The target is an amino acid adenylation domain-containing protein from Paenibacillus.

Target sequence, possibly a single domain of the protein: DGSIEYLGRIDHQVKIRGYRIELGEVEAQLLTVDGIQKAVVTAWENEDGHKDLCAYIVASESMSLPELRNALQPKLPDYMIPTYVVQLDRFP

Starting nanobody, numbered sequentially along the chain: QVQLVESGGGLVQPGGSLRLSCAASGFTLSERFASWVRQAPGEGFEWVSSIATDGSTNDGDSAKGRFTTSRDDAKNTLYLQMSNLQPEDTGVYYCATVDLSYRDSGKGSWGQGTQVTVSS

Predicted structure:
């Protein structure tokens, strides 16, 4: 296959890919999770080329990242699931 | 006490420019991911852009080609330079952060916002 972009000679090769993520879809799926009242997702690309997503949420009760990930895993690909969550009392 | 204070908003004509500031106190801004988010009248929030701890930026569709996010570590301040503003850019602009040391219900902050109005 003649599509090799670089040769990594270590025991494993690293191929860095960017994903285009529709943040509105992540926000919509967050709003389907019981207890979440509002959600805003921000994104940035880290040094590895992966996106990191942060969800800022208002929820009726405390929401942990593991709970959130469990609720989203059947609905979204892993790379669209937030890696950080910040729960706010309210948005301004 | 942790605080984010946005400033620099105002009234501009279409095609105009503004520079927004977000001054952080109570924490070191360069140790957090930071974002600009906006809310148009009667609308939900829209992610505008983000800056990582190493200074690299990521722009949402509405910001590409027109807005530049930067950070001044000495002043502990995040900036959004906006150019070629249009009426649809009208809204309240907020800065928001997340502490990289906390993934789960972690420390983060959201400012009070600064109003940008683009009107002829």
């Amino acid at each position: 296959d003649g599509s090799i972009e670089y040769l990594g000679r270590i025991d494993h090769q690293v191929k860095i890919r960017g994903y285009r993520i529709e943040l509105g879809e992540v926000e919509a799926q967050l709003l389907t999770v019981d207890g979440i009242q509002k959600a805003v997702v921000t994104a940035w690309e880290n040094e590895d080329g992966h996106k990191d997503l942060c969800a800022y949420i208002v929820a009726s009760e405390s929401m942990s990242l593991p709970e959130l990930r469990n609720a989203l895993q059947p609905k979204l690909p892993d790379y669209m699931i937030p890696t950080y969550v910040v729960q706010l009392d309210r948005f301004p | 006490q942790v605080q984010l204070v946005e400033s620099g908003g105002g009234l501009v004509q279409p095609g105009g420019s503004l520079r927004l500031s977000c001054a952080a106190s109570g924490f070191t801004l360069s140790e957090r991911f930071a974002s600009w988010v906006r809310q148009a009248p009667g609308e939900g929030f829209e992610w505008v852009s983000s800056i990582a701890t190493d200074g690299s930026t990521n722009d949402g569709d509405s910001a590409k080609g027109r807005f530049t996010t930067s950070r001044d570590d000495a002043k502990n301040t995040l900036y959004l330079q906006m150019s070629n503003l249009q009426p649809e850019d009208t809204g309240v602009y907020y800065c928001a952060t997340v502490d990289l040391s906390y993934r789960d219900s972690g420390k983060g902050s959201w400012g009070q916002g600064t109003q940008v109005t683009v009107s002829s």

All structures and binding effects described here are computed predictions, not measurements.

## Ala52Pro and Asp99Tyr

The variant combining Ala52Pro and Asp99Tyr shows a large predicted loss in affinity against the parent, here the starting design. In the parent, CDR2 Ala52 only grazes the target's Trp44, and CDR3 Asp99 has no stable contact. The variant cannot be placed on the target with confidence. Proline's rigid backbone or tyrosine's bulk may disturb the loops, but the two effects cannot be separated.

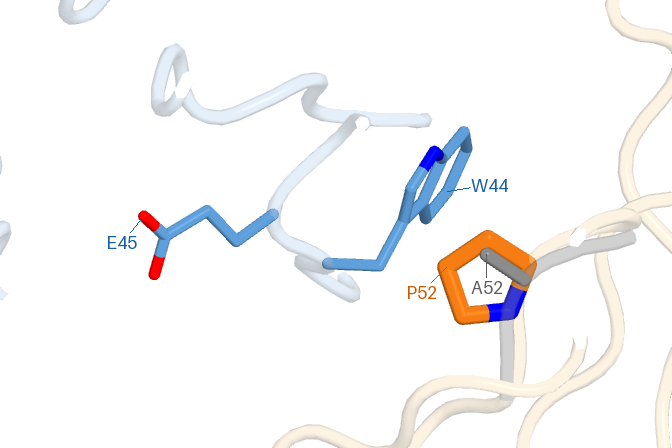
Ala52Pro near target Trp44 and Glu45, laid onto the parent's pose, with the old side chain gray, the new one orange and target residues blue. Only one of the repeated predictions is pictured each time, with dashes for its possible hydrogen bonds; the discussion ignores those that don't recur across predictions.

## Ala96Leu

The predicted consequence of Ala96Leu is weakened binding. At the base of CDR3, leucine rests against the target's Tyr56 just as alanine does. Elsewhere, binder Ser35, Ser50 and Val98 lose their packing on target Thr42, Trp44 and Cys54, respectively. The longer side chain probably props the binder away from these strands.

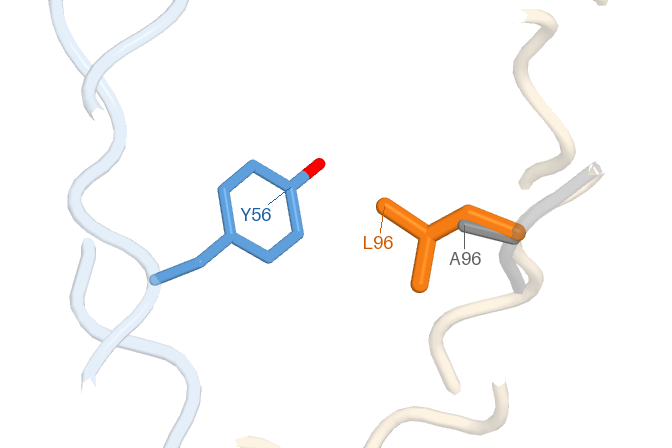
Ala96Leu beside target Tyr56, with the parent laid onto the variant's pose.

## Phe33Met and Asn58Glu

With Phe33Met and Asn58Glu in place, the binder is predicted to bind better. In CDR1, Met33 keeps phenylalanine's contact with target Trp44 but gives up Tyr84. In CDR2, Glu58 still lies against Trp44 and adds a salt bridge to target Lys51, despite the like charge of nearby Glu45.

Binder Ser50 loses its packing on Trp44, and Gly106 its backbone hydrogen bond to target Val85. The salt bridge may outweigh these losses, though neither edit is tested alone. This variant becomes the parent.

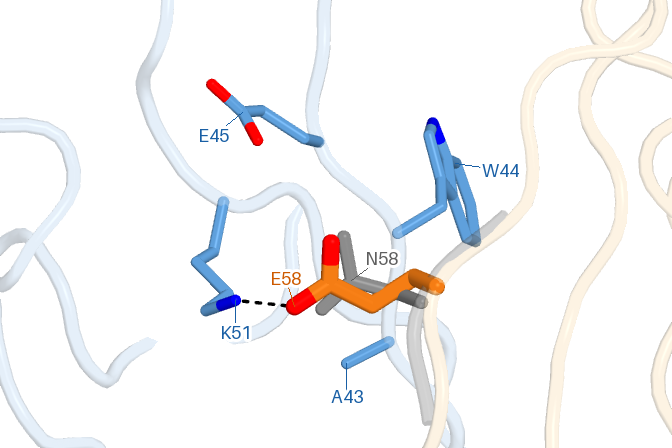
Asn58Glu among target Ala43, Trp44, Glu45 and Lys51.

## Tyr102Leu

Scored against the target, the Tyr102Leu variant gives a large loss in predicted affinity. This CDR3 position barely reaches the target's Tyr84 with either side chain. Binder Val98 loses contact with target Trp44, while Ser50 regains it and Glu58 adds packing on target Lys51. These shifts do not readily explain so large a drop; the tyrosine may help to shape CDR3 itself.

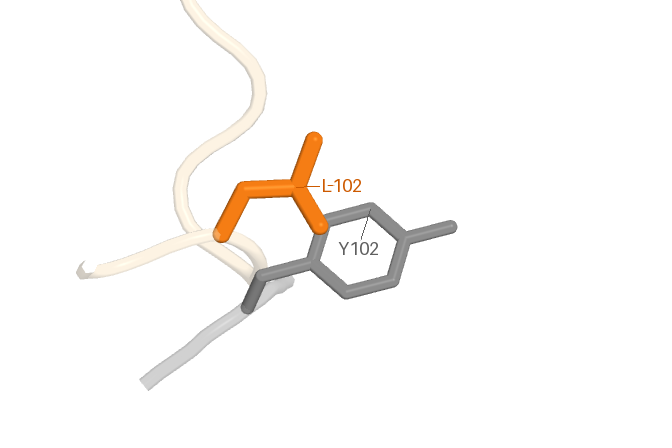
Tyr102Leu, with no target residue close enough to be drawn.

## Met33Leu and Asp104Trp

The modelled consequence of Met33Leu with Asp104Trp is much weaker binding. Leu33 sits against target Trp44 as methionine does. In CDR3, Asp104 packs only on target Leu65, whereas Trp104 also reaches Leu68, Arg69 and Val85 and hydrogen-bonds to the backbone of Pro82 and Thr83.

Binder Ala52, Arg103 and Gly106 gain contacts too, but Val98 again loses target Trp44. Accommodating the indole may displace CDR3, although Leu33 could share the blame. A longer list of contacts does not guarantee a better prediction.

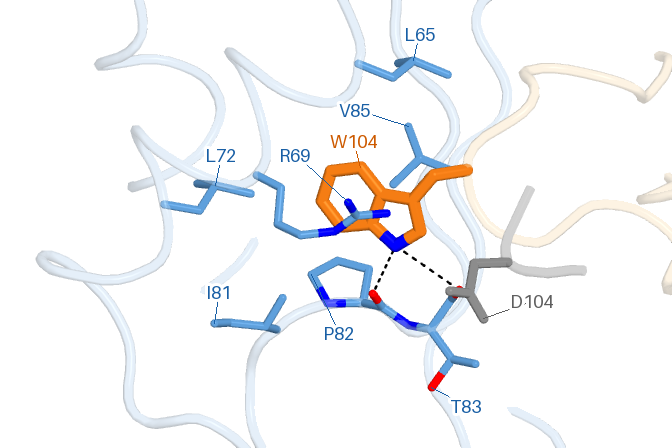
Asp104Trp near target Leu65, Arg69, Pro82, Thr83 and Val85, with the parent laid onto the variant's pose.

## Ser50Asp and Thr97Phe

Carrying Ser50Asp and Thr97Phe, the binder is expected to bind far worse. In the parent, CDR2 Ser50 hydrogen-bonds to the backbone of target Ala43, and the backbone of CDR3 Thr97 bonds to target Tyr56. No reliable pose emerges for the variant. A charge against the target's strand could be costly to bury, and a phenyl ring could distort the base of CDR3; either might suffice.

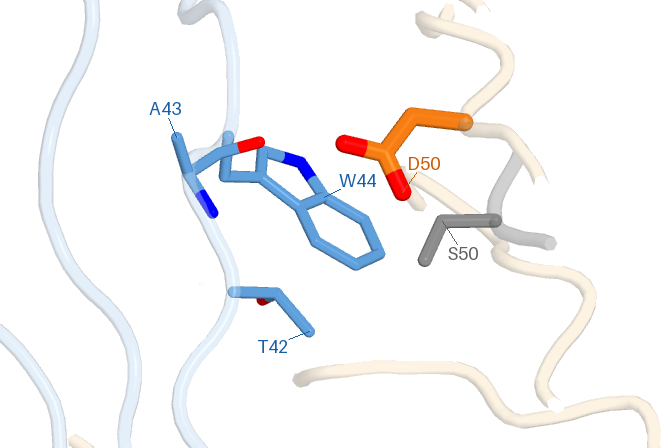
Ser50Asp beside target Thr42, Ala43 and Trp44.

## Ser109Thr

The Ser109Thr variant registers a large predicted loss in affinity. At the end of CDR3, serine brushes the target's Tyr56, and threonine brushes Leu88 instead. Binder Arg103 gains a hydrogen bond to the backbone of target Thr83. The contacts leave the loss unexplained, though a branched side chain might constrain the loop next to the binder's Trp110.

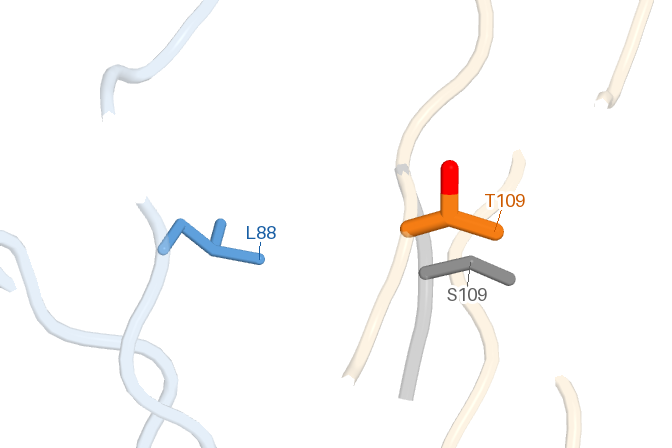
Ser109Thr near target Leu88.

## Thr97Ile and Gly108Met

Together, Thr97Ile and Gly108Met greatly weaken predicted binding. Both lie in CDR3, where the parent's Thr97 makes its backbone bond to target Tyr56 and Gly108 just touches target Val86. The variant's placement is uncertain. Isoleucine removes a hydroxyl, and methionine adds bulk where glycine allows a tight turn, so either could change the loop's shape.

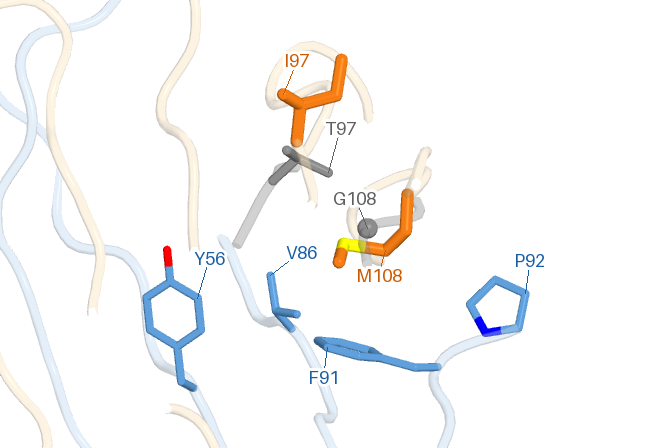
Thr97Ile and Gly108Met near target Tyr56, Val86, Phe91 and Pro92.

## Ser50Ile and Ala96Ile

With Ser50Ile and Ala96Ile in place, the binder is predicted to bind far worse, and it has no dependable pose. Isoleucine at binder position 50 cannot make serine's side-chain hydrogen bond to the backbone of target Ala43. At 96, it adds bulk against target Tyr56, where leucine is already unfavorable. Both sites plausibly need small residues, but their shares of the loss are unknown.

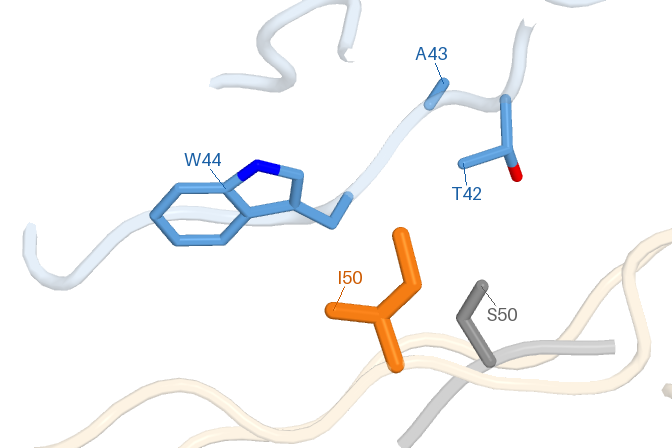
Ser50Ile beside target Thr42, Ala43 and Trp44.

## Asp104Tyr

The Asp104Tyr variant scores with essentially no change in predicted affinity. Tyrosine packs on the target's helical Leu65 as aspartate does, and binder Gly106 recovers its backbone bond to target Val85. The position evidently accepts an aromatic ring and does not need its negative charge in this parent. With no clear benefit, the edit is not carried forward.

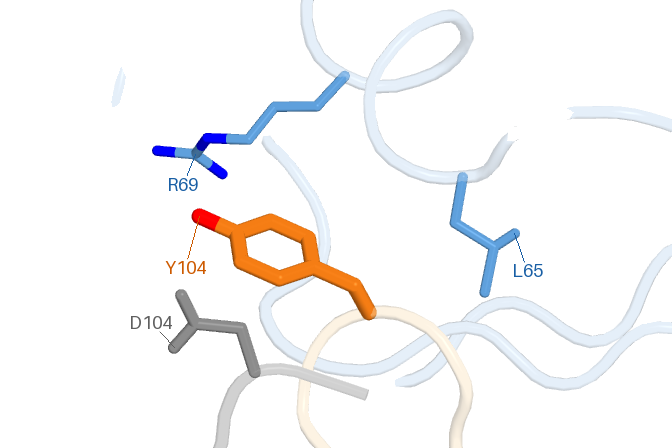
Asp104Tyr near target Leu65 and Arg69, with the parent laid onto the variant's pose.

## Val98Tyr and Asp104Val

The computed consequence of Val98Tyr with Asp104Val is sharply weakened binding. The parent's Val98 nestles among target Trp44, Cys54, Tyr84 and Val86, while Asp104 leans on target Leu65. The variant yields no trustworthy pose. Tyrosine is probably too large for a hydrophobic hollow that suits valine, although Val104 is never tested alone and may contribute.

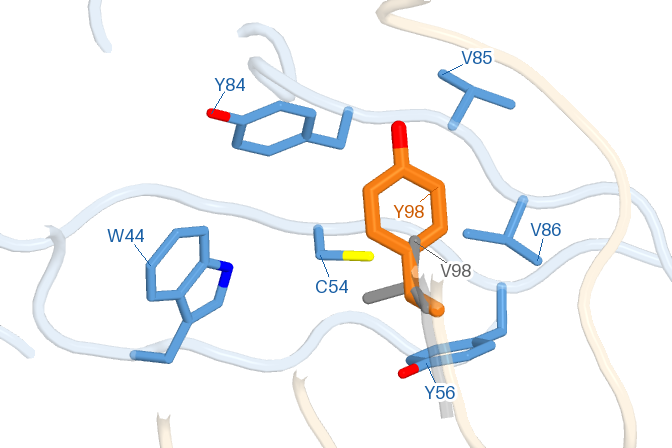
Val98Tyr among target Trp44, Cys54, Tyr56, Tyr84, Val85 and Val86.

## Leu100Val

With Leu100Val in place, the binder is predicted to bind better. In this parent, CDR3 Leu100 packs on the target's Trp44 and Tyr84, and valine keeps both partners. A salt bridge also appears between binder Asp61 and target Arg20. The shorter, less flexible side chain may fit the aromatic rings more neatly and let the binder settle differently. This variant becomes the parent.

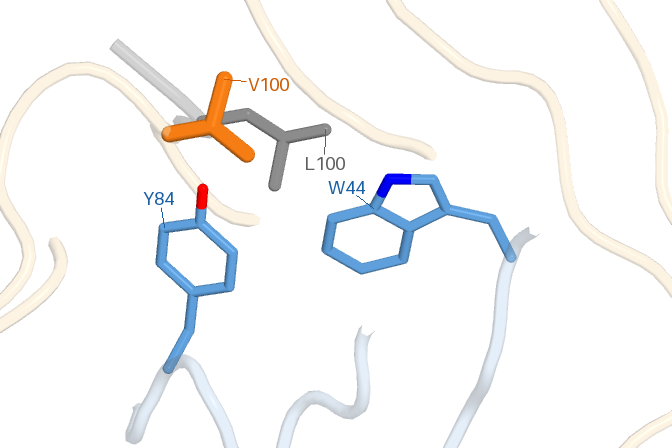
Leu100Val against target Trp44 and Tyr84.

## Asp99Gln and Ser105Asp

Pairing Asp99Gln with Ser105Asp brings a large loss in modelled affinity and leaves the pose unresolved. Neither CDR3 residue does much directly in the parent: Asp99 has no lasting target contact, and Ser105 only skims target Met63 and Val85. Aspartate may be unwelcome beside those nonpolar residues. Alternatively, Asp99 may support the loop, since both variants that replace it fare badly, though each carries a second edit.

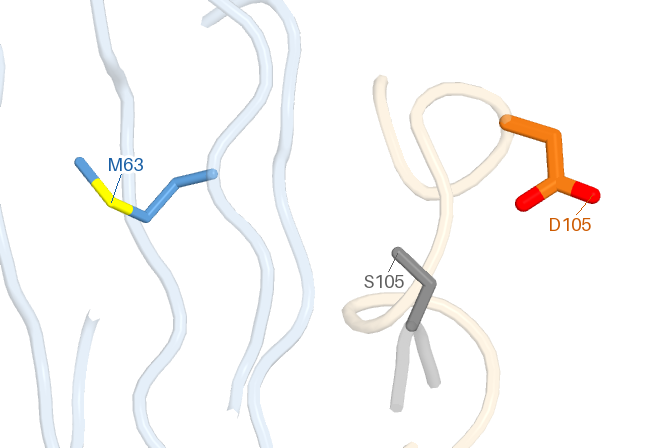
Ser105Asp near target Met63, with the variant laid onto the parent's pose.

## Met33Ala and Glu58Tyr

The predicted consequence of Met33Ala with Glu58Tyr is strengthened binding. Despite its size, Ala33 still touches target Trp44. Tyr58 gives up the salt bridge to target Lys51, but removes the like charge near Glu45 and packs across Ala43, Trp44, Glu45 and Lys51. An aromatic ring suits this stretch because it can cover both the indole and the nonpolar stems of the charged residues.

More of CDR2 also engages: Ala52 packs on target Trp44, while Asp54 and Ser56 hydrogen-bond to the backbone of target Glu47. Alanine may make room while tyrosine supplies surface, but the gain belongs to the pair. This variant becomes the parent.

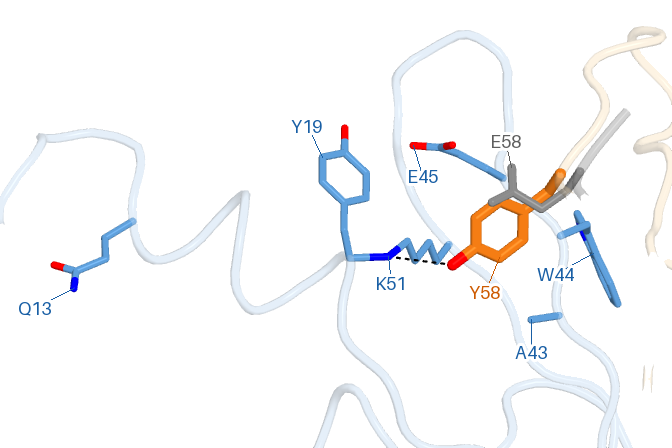
Glu58Tyr near target Ala43, Trp44, Glu45 and Lys51.

## Ala33Tyr

With Ala33Tyr in place, the binder is expected to bind far worse. Alanine touches only target Trp44, whereas tyrosine also packs on Asp52 and Tyr84 and hydrogen-bonds to Asn46 and Asp52. Binder Arg103 gains target Tyr84 as well. However, binder Ala52 and Val100 both lose their packing on Trp44. The large ring seems to crowd its neighbors off the tryptophan, at a cost its own contacts do not repay.

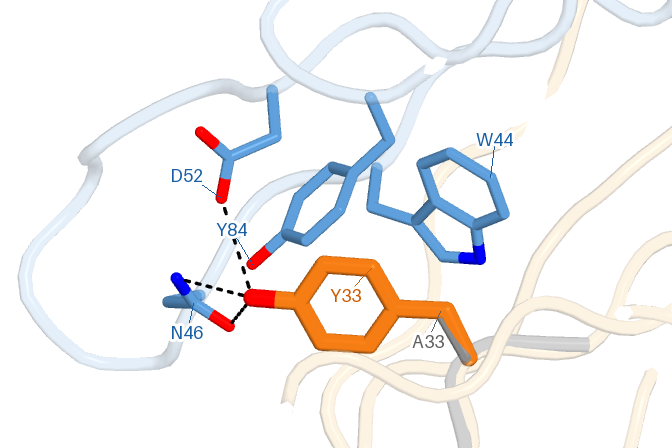
Ala33Tyr among target Trp44, Asn46, Asp52 and Tyr84.

## Ser50Leu and Asp104Tyr

The variant with Ser50Leu and Asp104Tyr shows a large predicted loss in affinity, with no convincing pose. The parent's Ser50 bonds to the backbone of target Ala43 and packs on Trp44; its Asp104 packs on target Leu65 and bonds to that residue's backbone. Because Asp104Tyr alone is neutral in an earlier parent, suspicion falls mainly on Leu50, which adds bulk and removes the hydroxyl.

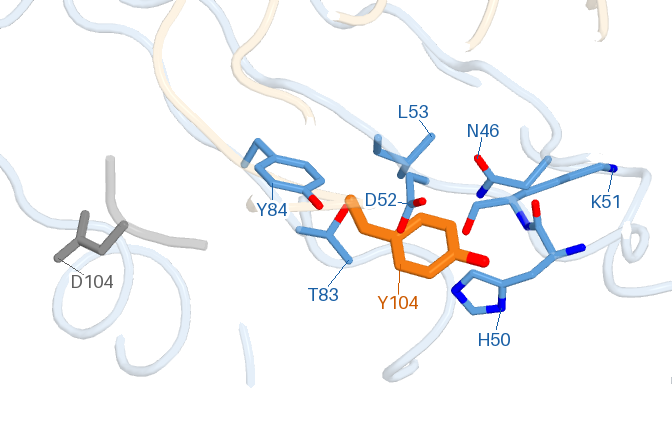
Asp104Tyr laid onto the parent's pose, with target residues including Lys51, Asp52, Thr83 and Tyr84.

## The resulting design

The best design overall is the Met33Ala and Glu58Tyr variant, which differs from the start by Phe33Ala, Asn58Tyr and Leu100Val. It is predicted to bind far better than the starting nanobody, with a confidently modelled interface.

Final sequence: QVQLVESGGGLVQPGGSLRLSCAASGFTLSERAASWVRQAPGEGFEWVSSIATDGSTYDGDSAKGRFTTSRDDAKNTLYLQMSNLQPEDTGVYYCATVDVSYRDSGKGSWGQGTQVTVSS

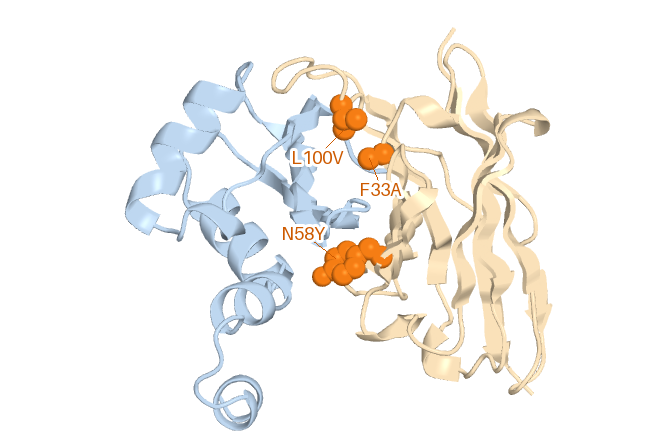
The whole final complex, with the target pale blue, the binder pale orange and the side chains that differ from the start as orange spheres.

## What the target wants

The predictions favor a close fit around the target's Trp44, shared among compact binder residues: Ala33, Ser50, Ala52, Val98 and Val100. Val98 also packs on target Cys54, Tyr84 and Val86. An aromatic side chain suits binder position 58, at least alongside Ala33, where it covers the target's strand from Ala43 to Glu45 and reaches Lys51.

The favored polar contacts mostly involve backbone. Binder Ser50 bonds to target Ala43, Asp54 and Ser56 to Glu47, and Thr97 to Tyr56, with a small Ala96 beside it. The binder's framework adds hydrophobic cover that no variant tests: Phe45, Trp47, Tyr94 and Trp110 lie over target residues including Val40, Thr42, Leu88, Phe91 and Pro92.

The predictions argue against tyrosine at binder position 33 and extra bulk at 96. On the weaker evidence of paired edits, they also disfavor replacing Ser50, Thr97, Val98 or Asp99. Position 104 tolerates tyrosine in one parent without gain. Tyr102 and Ser109 are best kept, since even with little target contact, editing either sharply lowers predicted affinity.